# Mutating a nanobody against a DUF4286 family protein

The surface covered by this nanobody is mostly helical. One stretch of it mixes charged and polar side chains with an exposed phenylalanine, while another presents aromatic rings followed by glutamines and a threonine. It belongs to the target, a DUF4286 family protein from Flavobacteriaceae. All structures and effects described here came from a structure prediction model, not from experiments, and real binding may differ.

Target sequence: MYIFNTTFNIELKLVDQCVKEIEFNLISDLLDTGLIEKAILTEVLSQDQSGKTFSLQLFYSTKAHLTQFQKFHNQTIEQWVRAYSGKVLFFQTPMRVIGEKA

Starting nanobody: QVKLQESGGGLVQPGESLTLSCAVSVRVSSLKGVGWYRQAPGKQREMVASIRSDGSIYYLDSVKGRFTVSRDNTKNTVKLQMNSLKPEDTAIYYCNARYLEGYPTYNYWGQGTQVTVSS

The two are predicted to dock like this:
Amino acid sequence: MYIFNTTFNIELKLVDQCVKEIEFNLISDLLDTGLIEKAILTEVLSQDQSGKTFSLQLFYSTKAHLTQFQKFHNQTIEQWVRAYSGKVLFFQTPMRVIGEKA
Amino acid sequence: QVKLQESGGGLVQPGESLTLSCAVSVRVSSLKGVGWYRQAPGKQREMVASIRSDGSIYYLDSVKGRFTVSRDNTKNTVKLQMNSLKPEDTAIYYCNARYLEGYPTYNYWGQGTQVTVSS
Repeated sequence: MYIFNTTFNIELKLVDQCVKEIEFNLISDLLDTGLIEKAILTEVLSQDQSGKTFSLQLFYSTKAHLTQFQKFHNQTIEQWVRAYSGKVLFFQTPMRVIGEKA
Repeated sequence: QVKLQESGGGLVQPGESLTLSCAVSVRVSSLKGVGWYRQAPGKQREMVASIRSDGSIYYLDSVKGRFTVSRDNTKNTVKLQMNSLKPEDTAIYYCNARYLEGYPTYNYWGQGTQVTVSS
């Protein structure tokens, strides 16, 4: 199981609208690629007063699916971010699940 | 390449109605989603209404019950019926389409149409 995490920092005035766009449009478009097993959107609990930070974790069953997404579909995320002219900042971290317990 | 052209904007009095229309250069039924955004001077752009390909619909809370988004596959158009217009609805309205043409999904935007509700 592999994770492609996108961390977003969003200006406070835009948080409500951006979260609704991510949930209603962006996640749906990403899942429609057929490469992603699930998506989890979380708020990072922090004391930063300049904006709010969110994590969008995309889960892939294979490394090949992660690689294909990074190569052909990551532009969907990048274009969404660019529409906000620097008011949404982001960075991305590919990860491999090495343990899971419930 | 998807091309979008808005029409139907104008100047109206509070409480009046307008219908915005967006002509789409590809079949509307082939889009991942279509919708309407607006931007007032000095404000951020906001999503007003959106339709996904599965028929799910989003409305901005401040327009629920007043605005209706629809698509017409026969005329290849997307419409926004705006009722009970308020001065706060004054903005440039943009049609948006999300389309998968190979990889990745692309966002396409119209040039915008001005809606002005006098105070």

Residues are numbered sequentially along each chain, without an antibody numbering scheme.

In the starting model, the binder's CDR2 loop gathered around target Phe24, and CDR3 reached from target Asn25 and Asp29 across to Phe72, His73, Gln75 and Thr76. In CDR1, binder Lys32 formed a salt bridge with target Asp32, while the framework met target Leu14, Lys20 and Glu21. Each round mutated the running best and was compared with it.

## Round 1: Arg52 to Gln

Binder Arg52, in CDR2, lay against target Phe24 and hydrogen-bonded to its backbone. Replacing it with glutamine was predicted to destabilize the complex, and the model could no longer place the binder with confidence. Glutamine can donate hydrogen bonds, but it is shorter and uncharged, so the loss of reach or of charge may have mattered.

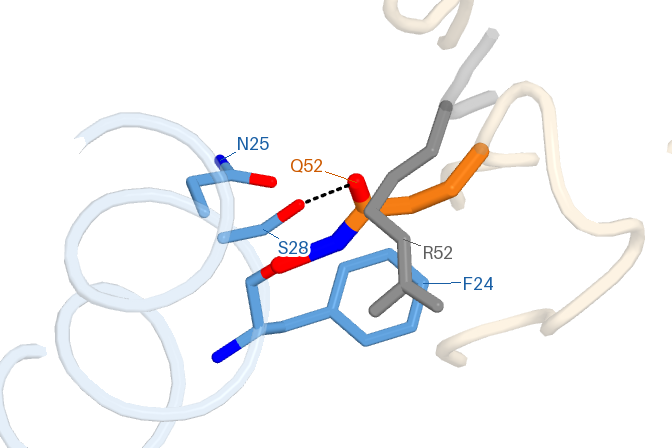
Arg52 to Gln near target Phe24, Asn25 and Ser28, with the old side chain in gray, the new one in orange and target residues in blue. Throughout, dashed lines are the polar contacts of just the one model drawn; the discussion ignores those that don't recur across predictions.

## Round 2: Arg52 to Glu

The same arginine beside target Phe24 next became glutamate, reversing its charge. The predicted effect was negative, again without a reliable pose. A carboxylate cannot donate a hydrogen bond to a backbone carbonyl, and it is probably unwelcome near the target's acidic Asp29 and Asp32.

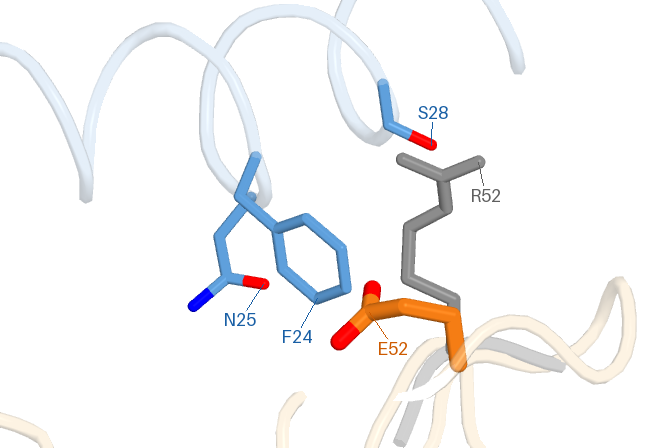
Arg52 to Glu, with the variant overlaid on the earlier pose, near target Phe24, Asn25 and Ser28.

## Round 3: Thr105 to Pro

In CDR3, binder Thr105 used its backbone to hydrogen-bond with target Thr76. Proline in its place was computed to be roughly neutral. The new ring rested against target Asp29, and binder Pro104 gained contact with target Gln79, but the bond to Thr76 disappeared, as did one between binder Ser50 and target Asn25. Gains and losses may have cancelled, and the starting design remained the running best.

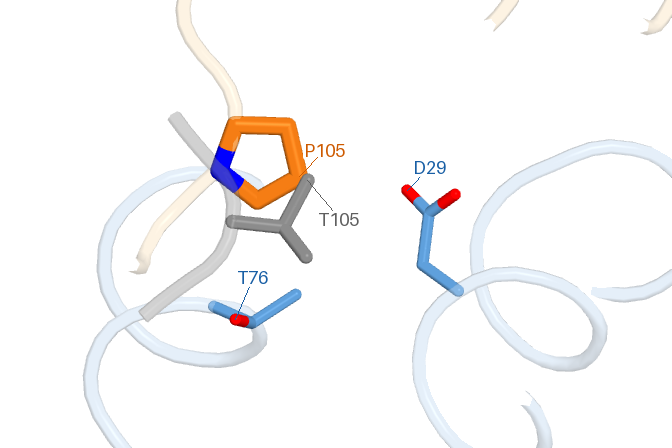
Thr105 to Pro, shown with target Asp29 and Thr76.

## Round 4: Arg52 to Lys

Lysine replaced the CDR2 arginine that touched target Phe24 and bonded to its backbone. This variant was predicted to bind about as tightly as the running best and was not kept. Lys52 preserved both interactions and also touched target Ser28, although binder Ser56 lost contact with Phe24 and binder Asp61 lost its salt bridge to target Lys20. Together with the glutamine and glutamate results, this suggested that a long, positively charged side chain suited the position.

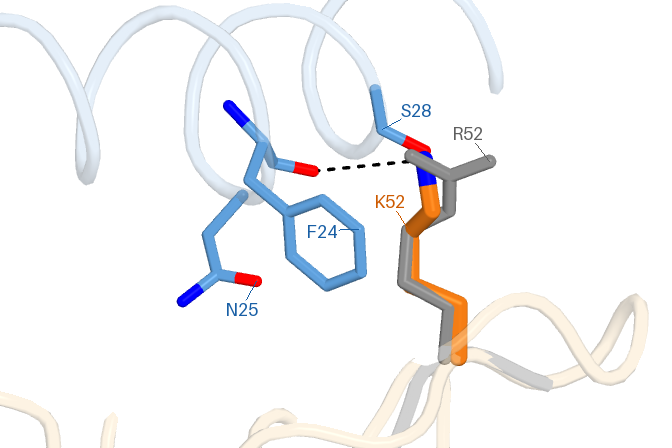
Arg52 to Lys beside target Phe24, Asn25 and Ser28.

## Round 5: Tyr58 to Phe

Binder Tyr58, in CDR2, leaned on target Lys20 and Phe24. Removing its hydroxyl by mutation to phenylalanine left predicted stability essentially unchanged, so tyrosine stayed. Phe58 touched the same residues, which implied that the ring, able to lie along a lysine's carbon chain and against another ring, was the useful part.

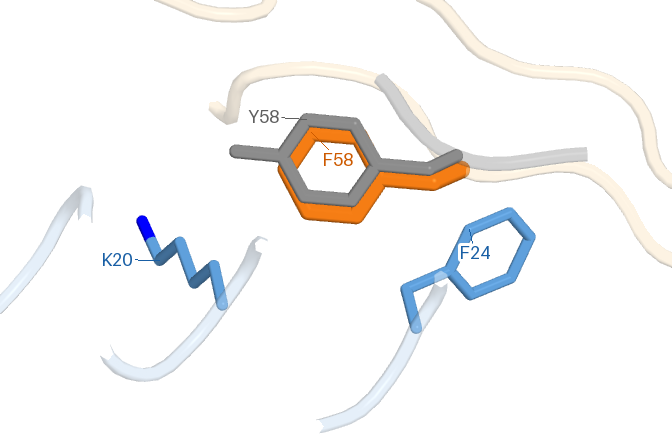
Tyr58 to Phe with target Lys20 and Phe24.

## Round 6: Ser53 to Lys

Binder Ser53 sat in CDR2 without any persistent contact with the target. With lysine there, the nanobody was predicted to bind more tightly, and this variant became the running best.

Lys53 made no lasting contact either. Elsewhere, binder Met47 came up against target Lys20, while binder Asp61 lost its salt bridge to that residue. These shifts did not clearly explain the gain. Longer-range attraction to the target's acidic side chains was one possibility.

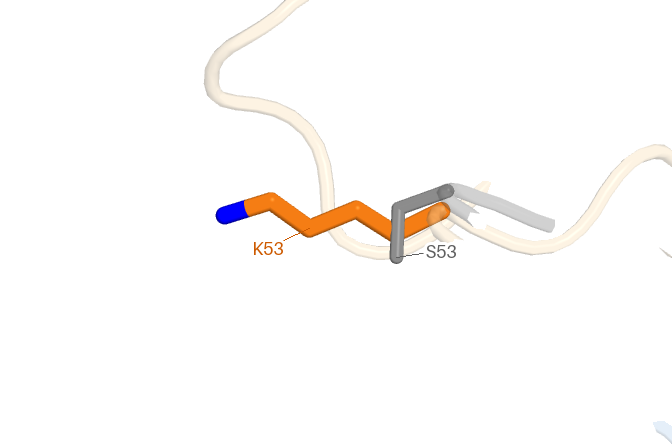
Ser53 to Lys, with no target residue near enough to be drawn.

## Round 7: Tyr103 to Phe

Binder Tyr103, in CDR3, nestled against target Phe72 and His73. The predicted effect of changing it to phenylalanine was negligible, and the mutation was not carried forward. Both contacts survived, so the hydroxyl appeared to add little against this aromatic patch.

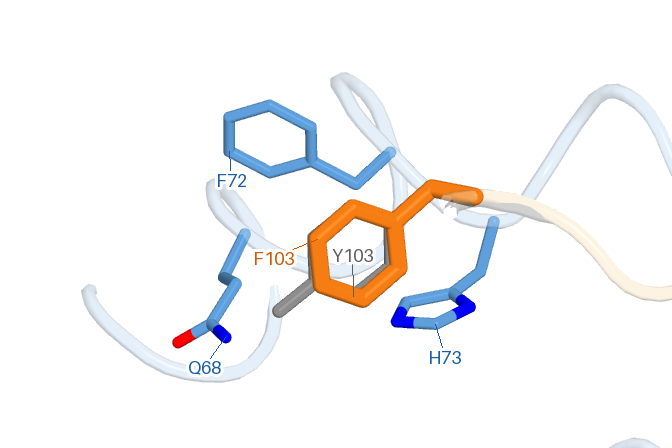
Tyr103 to Phe near target Gln68, Phe72 and His73.

## Round 8: Tyr106 to Glu

Further along CDR3, binder Tyr106 lay across target Gln75 and Gln79. Glutamate at this position was computed to be unfavorable, and no dependable binding arrangement emerged. A broad ring can cover the flat amide groups of glutamines, whereas glutamate offers less surface and a charge that is costly to bury. Either difference could have been responsible.

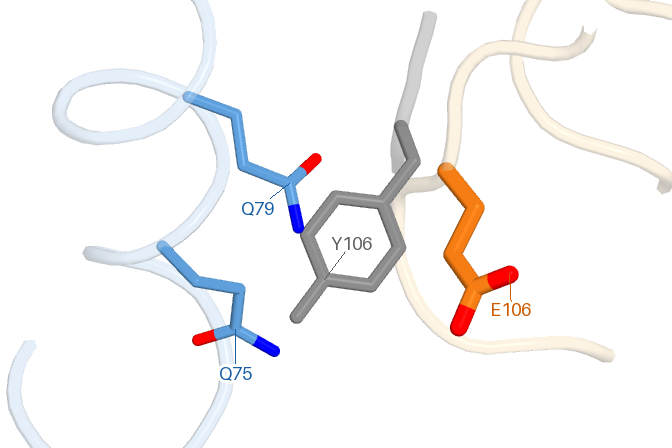
Tyr106 to Glu, shown with target Gln75 and Gln79.

## Round 9: Tyr58 to Phe, with Lys53 present

The binder tyrosine against target Lys20 and Phe24 was changed to phenylalanine again, now in the design carrying Lys53. Once more, predicted binding hardly moved, and tyrosine was retained. The ring kept its partners, supporting the view that the hydroxyl was dispensable. The salt bridge between binder Lys32 and target Asp32 vanished at no evident cost.

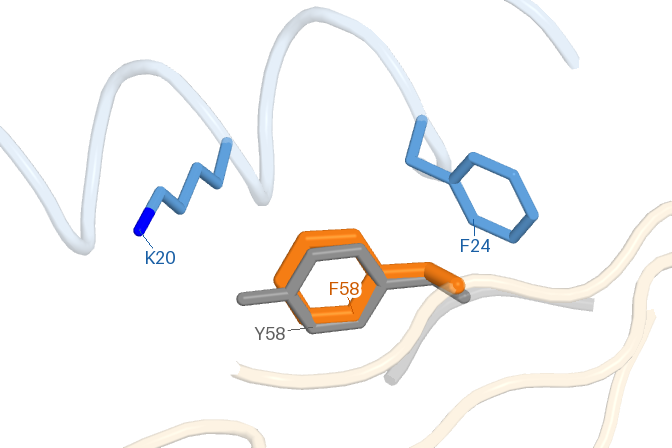
Tyr58 to Phe in the Lys53 design, beside target Lys20 and Phe24.

## Round 10: Arg98 to Trp

Binder Arg98, in CDR3, touched target Asn25 and Asp29, hydrogen-bonding to the first and forming a salt bridge with the second. Tryptophan was predicted to destabilize the complex severely, leaving the binder's position uncertain. Its rigid, neutral ring system could not replace the charge pairing and was probably too bulky for this polar site.

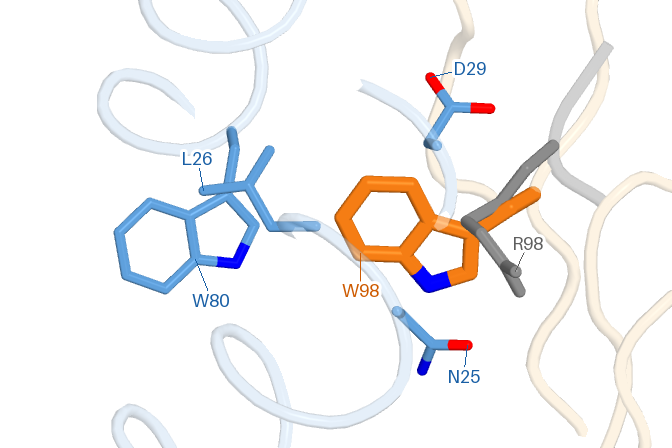
Arg98 to Trp among target Asn25, Leu26, Asp29 and Trp80.

## Round 11: Tyr103 to Leu

The binder's ring against target Phe72 and His73 was exchanged for leucine, which is hydrophobic but not aromatic. The computed effect was close to neutral, and the running best was unchanged.

Leu103 only grazed target Gln79. Binder Pro104 let go of target His73 and Gln75, and binder Thr105 lost its bond to target Thr76. Meanwhile, binder Tyr37 gained a hydrogen bond to target Glu21, and binder Arg52 bonded to the Phe24 backbone. An aromatic residue at 103 thus seemed to help hold this part of CDR3 in place, though contacts elsewhere could apparently make up for it.

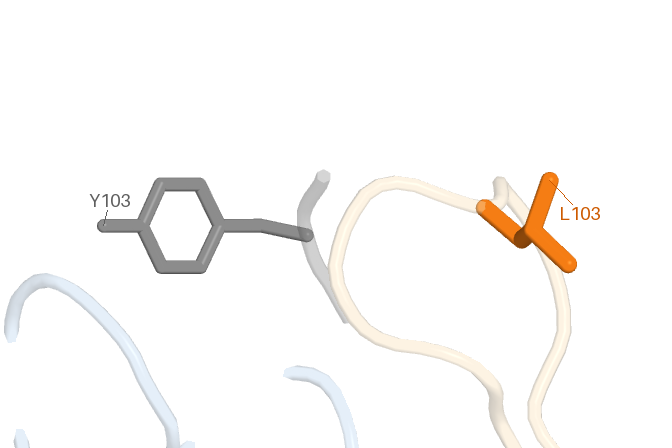
Tyr103 to Leu, with the old binder overlaid on the new pose and no target residue close enough to draw.

## Round 12: Ile57 to His and Tyr58 to Asn

Neighboring CDR2 residues changed together: binder Ile57, which just brushed target Phe24, became histidine, and Tyr58, against target Lys20 and Phe24, became asparagine. The double mutant was predicted to bind much more weakly and had no trustworthy pose. Losing the ring at 58 was a plausible cause, since phenylalanine had been tolerated there, but the histidine's share could not be separated.

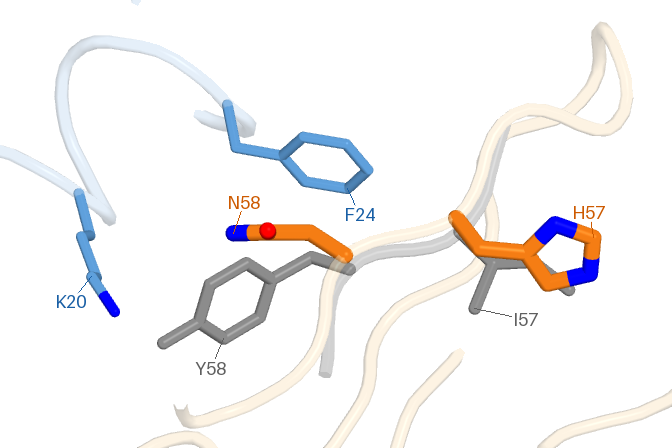
Ile57 to His and Tyr58 to Asn near target Lys20 and Phe24.

## Round 13: Arg52 to Gly

In the running best, binder Arg52 still rested on target Phe24. Removing the side chain by mutation to glycine had a negative predicted effect. Gly52 made only glancing contact with target Ser28, and binder Ser50 and Ser56 both came away from Phe24. New interactions, including a salt bridge from binder Lys53 to target Asp32, did not compensate. The long side chain probably helped seat the whole loop on the phenylalanine.

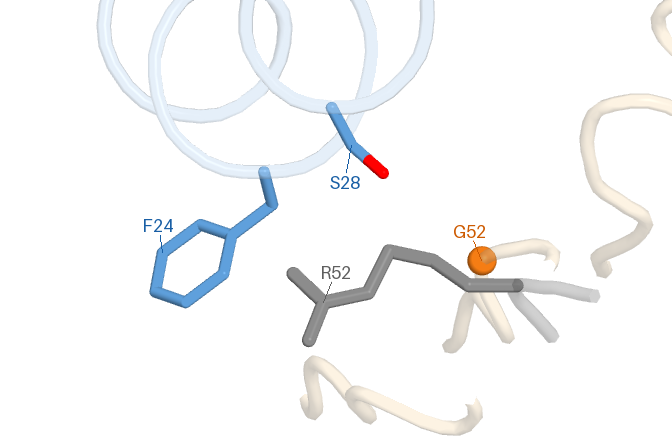
Arg52 to Gly with target Phe24 and Ser28.

## Round 14: Arg52 to Trp

Tryptophan then took the place of the binder arginine lying against target Phe24. It was computed to be strongly unfavorable, and the model failed to settle on a pose. Bulk and an aromatic ring evidently did not suffice. Of the replacements at 52, only lysine had matched arginine, pointing to a need for length, flexibility and positive charge.

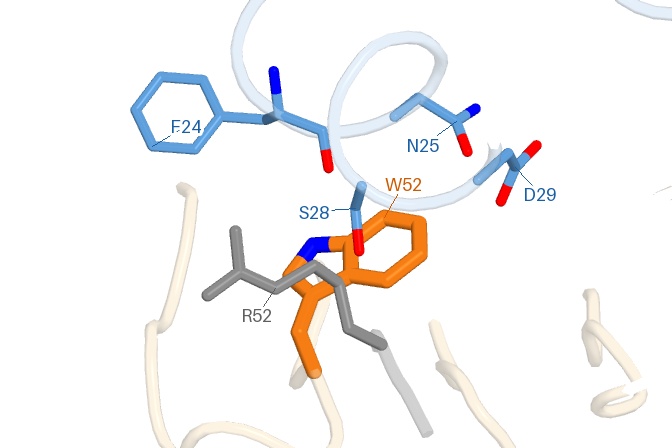
Arg52 to Trp beside target Phe24, Asn25, Ser28 and Asp29.

## Round 15: Ser56 to Asn and Pro104 to Thr

Binder Ser56 in CDR2, which touched target Phe24, became asparagine, and Pro104 in CDR3, which touched target His73 and Gln75, became threonine. Together they were predicted to stabilize the complex, and both joined Lys53 in the running best.

Asn56 stayed against Phe24, while Thr104 kept contact with Gln75 and added a hydrogen bond to it. The backbone of binder Tyr103 also bonded to target His73, although that of binder Asn107 lost a bond to target Gln79. Threonine has a hydroxyl and a backbone NH that proline lacks, which may have suited this polar surface, but neither mutation was tested alone.

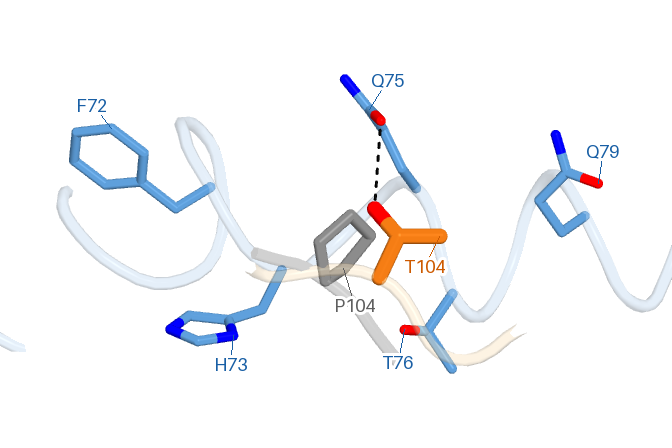
Pro104 to Thr with target Phe72, His73, Gln75, Thr76 and Gln79.

## Round 16: Asn107 to Gln

Binder Asn107, in CDR3, now had no stable contact with the target. Glutamine lengthened it by one methylene group. The resulting nanobody was predicted to bind far more tightly and became the running best.

Gln107 restored the backbone hydrogen bond to target Gln79. In the framework, binder Gln44 bonded to the backbone of target Ala83 and settled against Tyr84, while binder Arg52 gained a hydrogen bond to target Asn25. Some contacts were lost, including the salt bridge from binder Lys32 to target Asp32. Such scattered changes suggested a shift in how the binder sat, although they did not reveal how the longer side chain caused it.

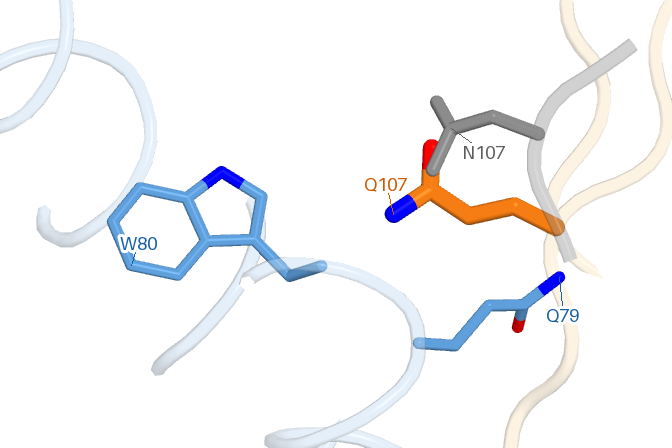
Asn107 to Gln near target Gln79 and Trp80.

## Round 17: Asp54 to Ser and Gln107 to Asp

Binder Asp54, a CDR2 residue with no regular target partner, became serine, while Gln107, bonded through its backbone to target Gln79, became aspartate. The pair was computed to be unfavorable and was dropped.

Neither new residue held a contact, and binder Gln44 withdrew from target Ala83 and Tyr84, while the binder's Lys32 salt bridge returned. This resembled a reversal of the previous round, making the shorter residue at 107 the likelier cause, though Ser54 could have contributed.

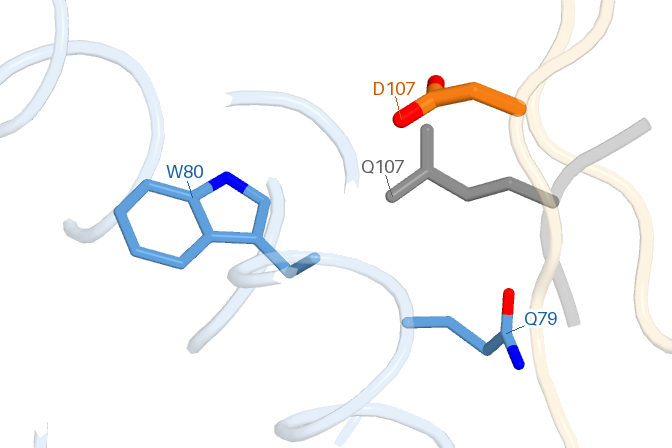
Gln107 to Asp, shown with target Gln79 and Trp80.

## Round 18: Thr104 to Tyr and Gln107 to Thr

In the running best, binder Thr104 touched target Phe72 and Gln75 and hydrogen-bonded to both, to Phe72 through that residue's backbone. It became tyrosine, while binder Gln107, with its backbone bond to target Gln79, became threonine. The predicted effect was strongly negative.

Tyr104 still touched both partners and bonded to Gln75, but lost the bond to the Phe72 backbone. Thr107 stayed clear of the target, and binder Gln44 again left Ala83 and Tyr84. Both the larger residue at 104 and the shorter one at 107 may have hurt, in unknown proportions.

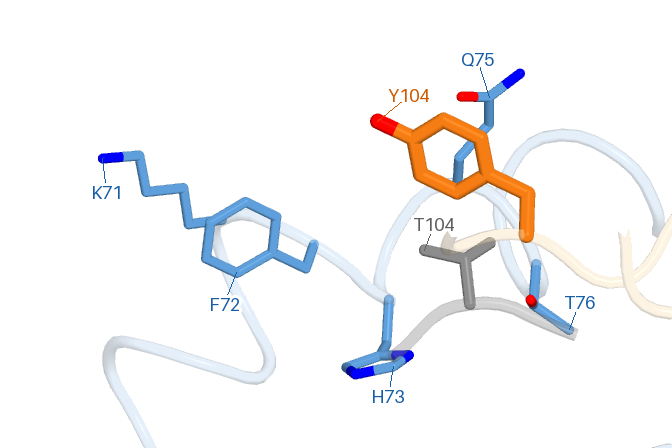
Thr104 to Tyr among target Lys71, Phe72, His73, Gln75 and Thr76.

## The resulting nanobody

The best design overall came from round 16 and carried Ser53 to Lys, Ser56 to Asn, Pro104 to Thr and Asn107 to Gln. It was predicted to bind much more tightly than the starting nanobody, and its interface was modelled with confidence.

Final sequence: QVKLQESGGGLVQPGESLTLSCAVSVRVSSLKGVGWYRQAPGKQREMVASIRKDGNIYYLDSVKGRFTVSRDNTKNTVKLQMNSLKPEDTAIYYCNARYLEGYTTYQYWGQGTQVTVSS

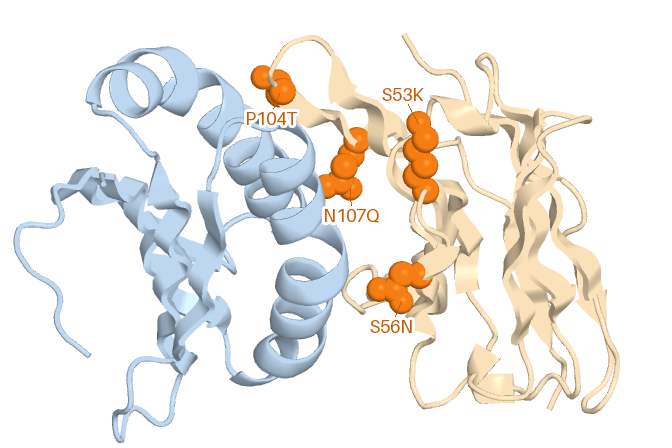
The whole final complex, with the target in pale blue, the binder in pale orange and the side chains that differ from the start as orange spheres.

## What this target wants from a binder

Around target Asn25, Asp29 and Asp32, the predictions favored long, positively charged side chains. In the final model, binder Arg52 formed salt bridges with both aspartates, and Arg98 paired with Asp29. Lysine was an acceptable substitute at 52 and was also favored at 53, for less clear reasons. Against target Lys20 and Phe24, an aromatic ring at binder position 58 served equally well with or without a hydroxyl.

Along the target's Phe72 to Gln79 stretch, the predictions favored glutamine at binder position 107, which gave the largest gain from a single mutation and came with framework contacts to target Ala83 and Tyr84. They also favored tyrosine over glutamate at 106, and threonine at 104 in combination with Asn56. Positions 103 and 105 were more forgiving.

The choices to avoid, according to the model, were tryptophan at 52 or 98, glutamine, glutamate or glycine at 52, and an acidic replacement for the ring at 106. Giving up the ring at 58 or shortening Gln107 also looked risky, although those changes were only tested alongside other mutations.